A binder for this site on an acyl carrier protein from Streptomycetaceae faced a mixed chemical problem. The surface was mostly helical, with small polar side chains, aromatic rings and both kinds of charge close together, beside the free amino terminus. Covering such a patch means burying its nonpolar parts without stranding polar groups or pressing like charges together.

Target sequence: MTTTRYAHLTHRLVHKFQVDPAVIHPEASLSDLELDSLAVVELTMTLQDDWGISLDNSETPPGTTLSQLLSMAAQAPPLNP

Starting antibody Fv, heavy and light variable domains: VH: EVQLQQSGAELVKPGASVKLSCKASGYISPVNDLYWVKQRPGQGPEWIGEIDNLLGEIKFNEKFKSKATLTVDKSSSTAYIQLSSLTSEDSAVYYCSSVELNPLLVTLTEYWGQGTTLTVSS VL: DVVMTQTPKFLLVSAGDRVTITCKASQSISDFLAWYQQKPGQSPKLLIYYADVRYTGVPDRFTGSGYGTDFTFTISAVQAEDLAVYFCQQQRNDPPTFGGGTKLEIK

Numbering runs sequentially along each chain, with no antibody scheme applied. All structures and binding outcomes here came from computational prediction, and none was measured.

In the starting model, heavy-chain loops lay over the target's Thr4, Tyr6, Ala7, Thr10 and Pro26. The light chain met the target's His8, His11, Arg12 and the stretch from Asp49 to Trp51, while the target's Met1 sat between the two antibody domains. This design was the first running best.

The first trial made heavy-chain L108T, in CDR-H3, and it was predicted to be an affinity-reducing change. Leu108 had packed against the target's Met1, but the threonine variant could not be placed with confidence. A shorter, more polar side chain may have made a poorer neighbour for methionine.

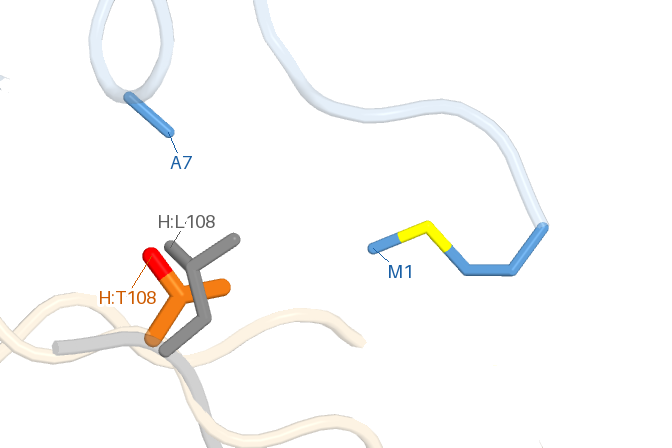
Heavy-chain L108T near target Met1 and Ala7, with the old side chain gray, the new one orange and target residues blue. Throughout, dashed lines are the polar contacts of just the one model drawn; the text counts only contacts that most of the models share.

Predicted affinity after light-chain F32D, in CDR-L1, stood below that of the running best. Phe32 had rested against the target's His8, Asp50 and Trp51, and the variant gave no reliable arrangement. Aspartate presumably gave up nonpolar contact while bringing a negative charge toward an acidic residue.

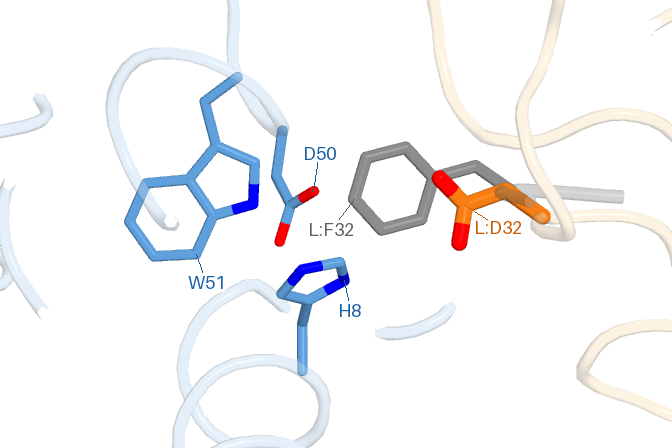
Light-chain F32D with target His8, Asp50 and Trp51.

Heavy-chain V106Y, in CDR-H3, left the binder less potent at binding the target, according to the model. Val106 had packed on the target's Thr10. The tyrosine complex was too uncertain to read, so crowding by the large ring was only a possible explanation.

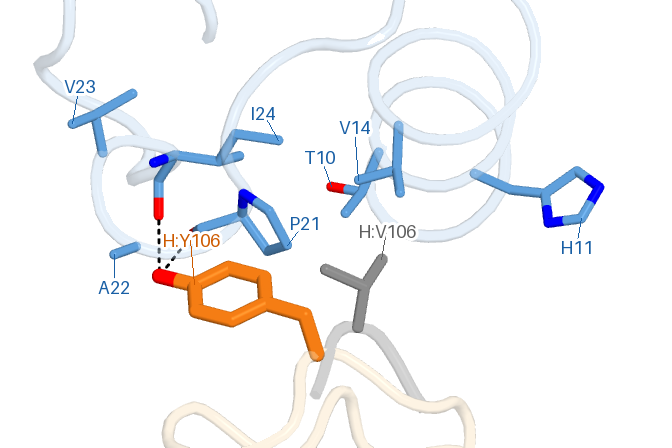
Heavy-chain V106Y with target Thr10, His11, Val14 and Pro21 through Ile24.

Heavy-chain D33T, in CDR-H1, was computed to be an affinity-neutral change. Asp33 had lain against the target's Thr4, while the contacts of threonine could not be established. The charge here appeared dispensable, but the starting design was kept.

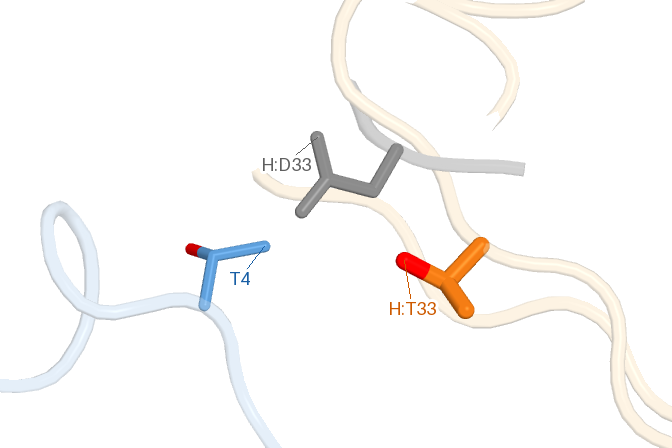
Heavy-chain D33T beside target Thr4.

Modelled affinity after heavy-chain V99I, in CDR-H3, stood level with that of the running best. Val99 had touched the target's Met1. Isoleucine retains valine's branched, nonpolar character, which may be why it was tolerated, although the variant's position on the target was uncertain.

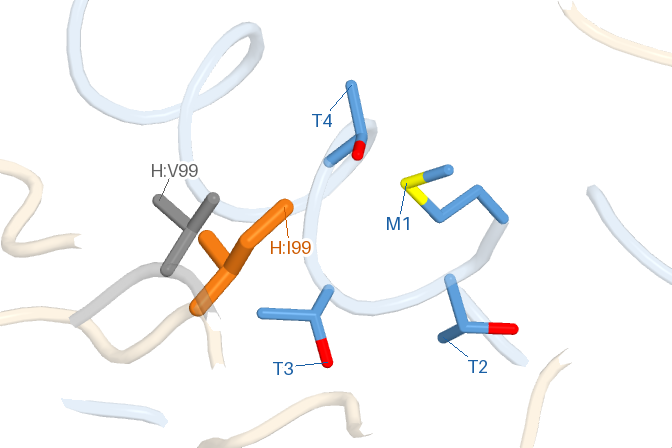
Heavy-chain V99I with target Met1, Thr2, Thr3 and Thr4.

Heavy-chain L54P, in CDR-H2, was expected to make the binder less potent. Leu54 had packed against the target's Tyr6 and Pro26, and no trustworthy complex emerged with proline. Proline has a shorter reach and restricts the backbone, and either property could have disturbed this nonpolar contact.

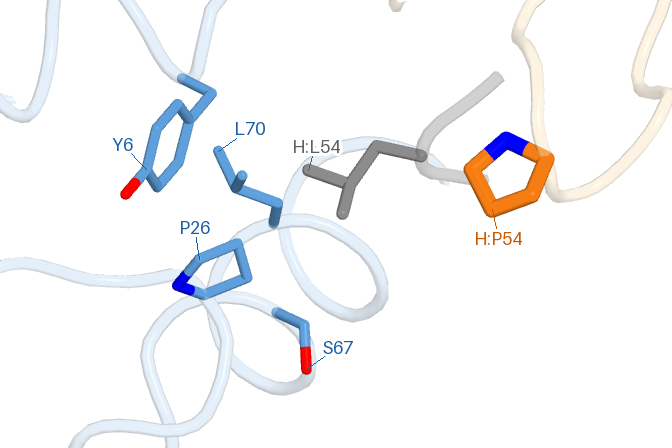
Heavy-chain L54P, laid onto the earlier design's pose, with target Tyr6, Pro26, Ser67 and Leu70.

Light-chain F32L was predicted to be an affinity-enhancing change. Where phenylalanine had touched the target's His8, Asp50 and Trp51, leucine packed on His8 alone, and the binder shifted. Light-chain Ser30 gained a hydrogen bond to the backbone of target Asp50, and light-chain Arg92 settled against target Trp51, while some contacts with target Met1 and Thr3 disappeared. A smaller side chain that was still nonpolar may have let the surrounding loops sit better. F32L was carried forward.

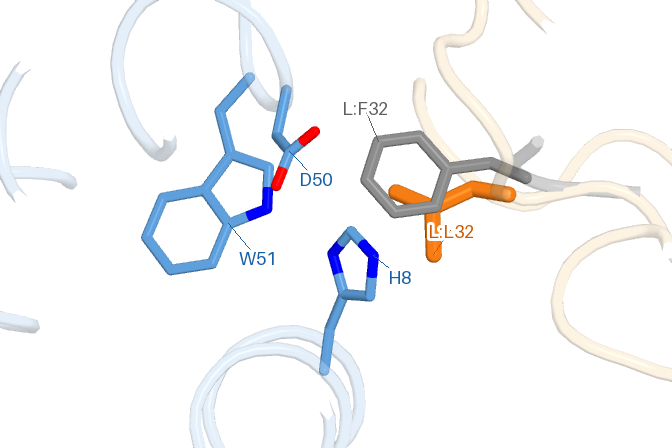
Light-chain F32L with target His8, Asp50 and Trp51.

Computed affinity after light-chain D94Y, in CDR-L3, matched that of the running best. Asp94 had only grazed the target's Met1, whereas tyrosine packed on it and hydrogen-bonded to its backbone. The heavy chain also gained contacts with target Thr2 and Thr3, but heavy-chain Val106 lost target Pro21. Gains near the terminus may have been offset by that loss, and the substitution was not kept.

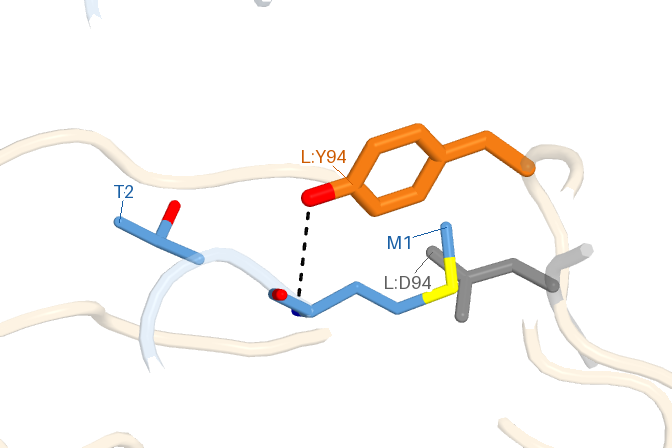
Light-chain D94Y with target Met1 and Thr2.

Light-chain V53Q, in CDR-L2, rendered the binder less potent in the prediction. Both valine and glutamine merely brushed the target's His11, so the local contact explained little. The binder did move, however. Its heavy chain picked up contacts at target Thr2 and Thr4, while heavy-chain Leu101 and Val106 left target Ala7 and Thr10, and light-chain Ser30 lost its bond to target Asp50. Trading helix packing for contacts nearer the terminus seemed a poor exchange.

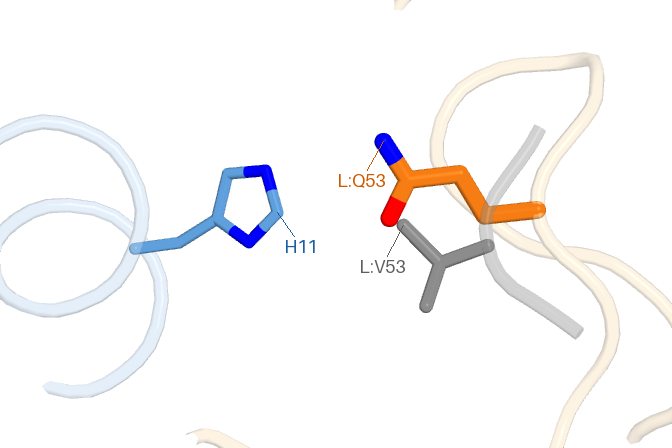
Light-chain V53Q beside target His11.

Light-chain R92S, in CDR-L3, was modelled as an affinity-enhancing change. Arg92 had hydrogen-bonded to the backbone of the target's Asp50 and packed on Trp51; serine kept the bond and gave up the packing. Elsewhere, heavy-chain Val31 and Asp33 gained hydrogen bonds to target Thr3, light-chain Ser30 and Asp31 lost bonds to target Asp50 and His8, and heavy-chain Lys59 approached the similarly charged target Arg5. Arginine might look the natural partner for an acidic patch, but it had formed no salt bridge here, and a compact residue may have made the backbone bond at less cost. R92S joined F32L in the running best.

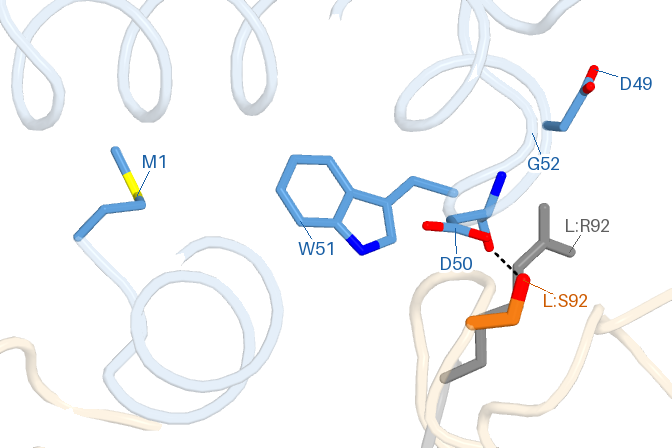
Light-chain R92S with target Met1, Asp49, Asp50, Trp51 and Gly52.

Expected affinity after heavy-chain L108M stood level with that of the running best. Leu108 by now packed on the target's Ala7, which methionine scarcely reached. A hydrogen bond to target Thr3 also passed from the backbone of heavy-chain Val31 to that of Asn32. Taken with the threonine trial, this suggested that a sizeable nonpolar side chain mattered more than its exact shape. Leucine stayed.

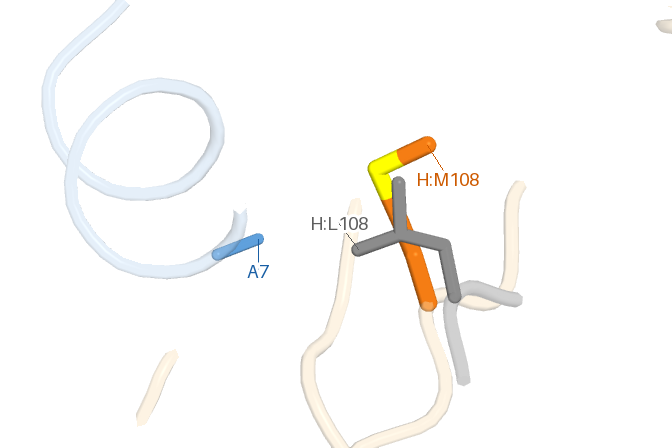
Heavy-chain L108M beside target Ala7.

Heavy-chain D33H left the binder about equally potent in the model. Asp33 had packed on and hydrogen-bonded with the target's Thr3, whereas histidine lay against Thr2 and Thr4 in a shifted complex. Heavy-chain Val99 and Glu110 gained packing on target Met1, and heavy-chain Lys59 drew away from target Arg5, but hydrogen bonds from heavy-chain Val31 and light-chain Tyr50 were lost. As with threonine, replacing this aspartate made little difference, perhaps because the terminus could be held in several ways. Aspartate was retained.

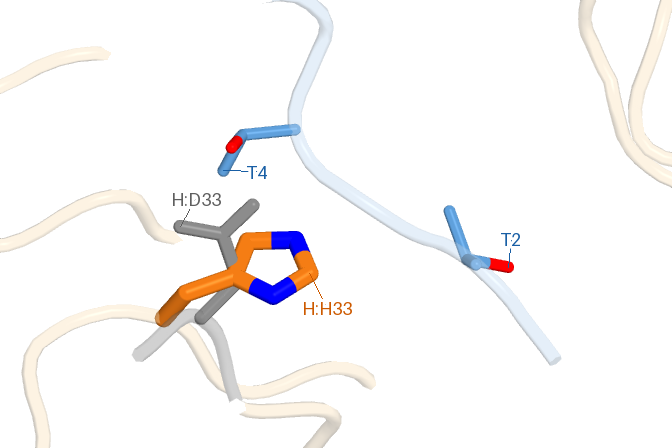
Heavy-chain D33H, with the old binder laid onto the new pose, near target Thr2 and Thr4.

The reversion light-chain L32F was predicted to be an affinity-reducing change. Both leucine and phenylalanine now packed on the target's His8 and Asp50. The other difference, that light-chain Asp31 no longer lay close to the like charge of target Asp50, should if anything have helped. The contacts therefore did not explain the result, although the preference for leucine held with serine at light-chain position 92.

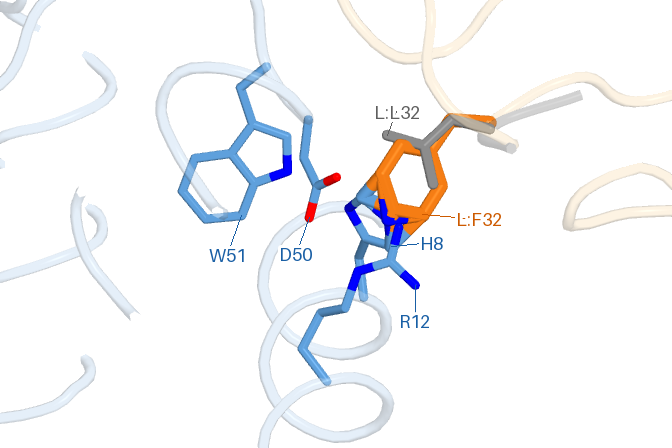
Light-chain L32F with target His8, Arg12, Asp50 and Trp51.

Computed affinity after light-chain S92E fell far below that of the running best. Serine had bonded to the backbone of the target's Asp50, and with glutamate the model found no convincing placement. A longer, negatively charged side chain would plausibly be repelled by target Asp49 and Asp50.

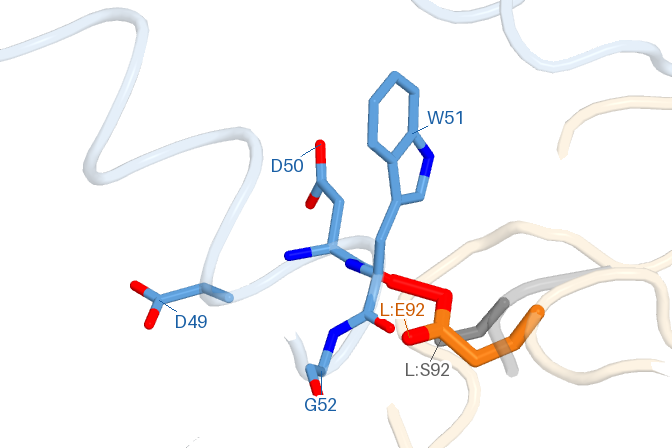
Light-chain S92E with target Asp49, Asp50, Trp51 and Gly52.

Light-chain D31S, in CDR-L1, was expected to render the binder less potent. Asp31 had formed a salt bridge with the target's Arg12 while lying uncomfortably near target Asp50. Serine removed both interactions and made only glancing contact with target His8 and Arg12. The salt bridge was apparently worth more than the neighbouring repulsion cost.

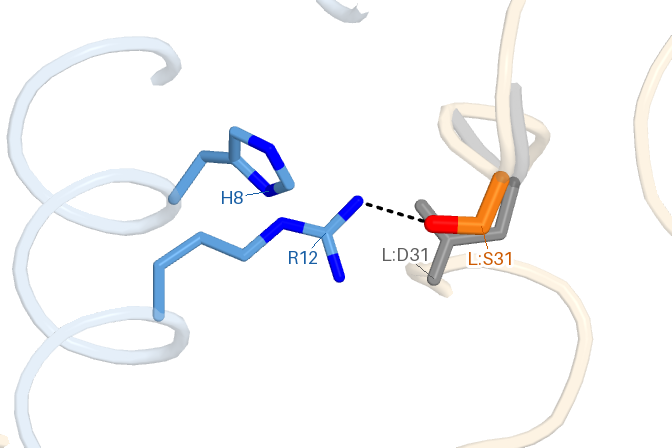
Light-chain D31S with target His8 and Arg12.

Light-chain Y50M, in CDR-L2, was computed to be an affinity-enhancing change. Tyr50 had packed on the target's His8 and His11 and hydrogen-bonded to the backbone of Ala7 and His8. Methionine kept the packing without those bonds, and the bond to target Thr3 moved from heavy-chain Val31 to Asn32. Helical backbone groups usually have partners within the helix already, so tyrosine's bonds may have added little, while a flexible side chain may have fitted the histidines better. Y50M was carried forward with F32L and R92S.

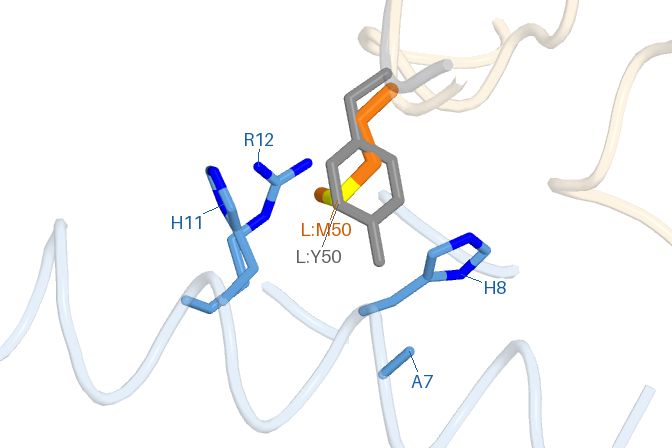
Light-chain Y50M with target Ala7, His8, His11 and Arg12.

Predicted affinity after light-chain L32D stood below that of the running best. Leucine had packed on the target's His8 and Asp50; aspartate still touched His8 and hydrogen-bonded to it and to Trp51. Heavy-chain Lys59 and light-chain Tyr67 gained hydrogen bonds, while heavy-chain Asn32 and light-chain Ser30 lost theirs. As in the earlier aspartate trial at this position, the likely cost was putting a charge in a nonpolar contact near target Asp50, which the new bonds did not repay.

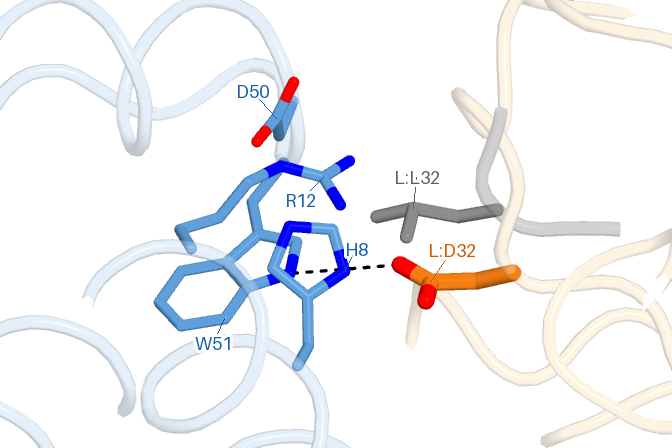
Light-chain L32D with target His8, Arg12, Asp50 and Trp51.

Light-chain S92Y made the binder far less potent in the prediction. Tyrosine packed on the target's Asp50, Trp51 and Gly52 and bonded to the backbone of Gly52, replacing serine's bond to the backbone of Asp50. Broader contact was thus no guarantee of a better outcome. Arginine, glutamate and tyrosine had all fared worse than serine, which pointed to size as a shared liability.

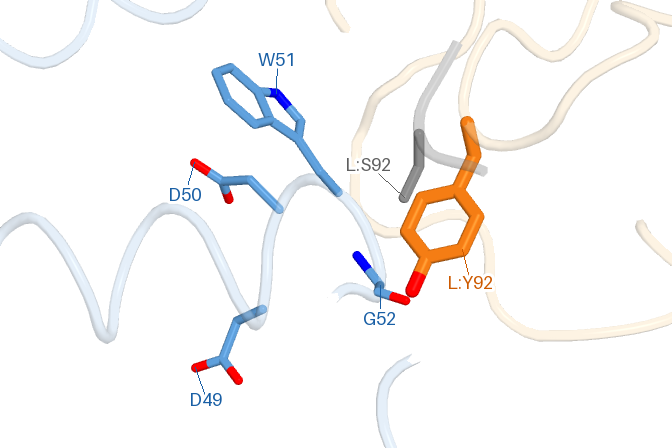
Light-chain S92Y with target Asp49, Asp50, Trp51 and Gly52.

The best design overall carried light-chain F32L+Y50M+R92S and an unchanged heavy chain. Its predicted binding was far better than that of the starting design, though its interface was modelled with only moderate confidence.

Final sequence: VH: EVQLQQSGAELVKPGASVKLSCKASGYISPVNDLYWVKQRPGQGPEWIGEIDNLLGEIKFNEKFKSKATLTVDKSSSTAYIQLSSLTSEDSAVYYCSSVELNPLLVTLTEYWGQGTTLTVSS VL: DVVMTQTPKFLLVSAGDRVTITCKASQSISDLLAWYQQKPGQSPKLLIYMADVRYTGVPDRFTGSGYGTDFTFTISAVQAEDLAVYFCQQQSNDPPTFGGGTKLEIK

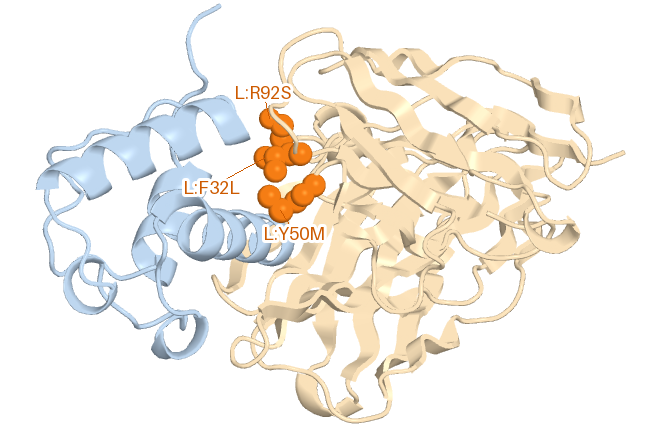
The whole final complex, with the target pale blue, the binder pale orange and the side chains that differ from the start shown as orange spheres.

For this target, the predictions favored a light chain with modestly sized side chains facing the histidines and the acidic patch. They preferred leucine at light-chain position 32 against target His8 and Asp50, methionine at 50 against target His8 and His11, and a small serine at 92 bonding to the backbone of target Asp50. Light-chain Asp31 was worth keeping for its salt bridge to target Arg12, as was Val53 at the interface edge.

On the heavy chain, the predictions favored retaining Leu54 against target Thr2 and Pro26, compact Val106 against target Thr10 and Pro21, and leucine or methionine at 108. Heavy-chain positions 33 and 99 and light-chain position 94, near the target's amino terminus, tolerated the substitutions tried without benefiting. The choices to avoid were added acids or bulky rings at light-chain positions 32 and 92, proline at heavy-chain 54, tyrosine at heavy-chain 106 and threonine at heavy-chain 108.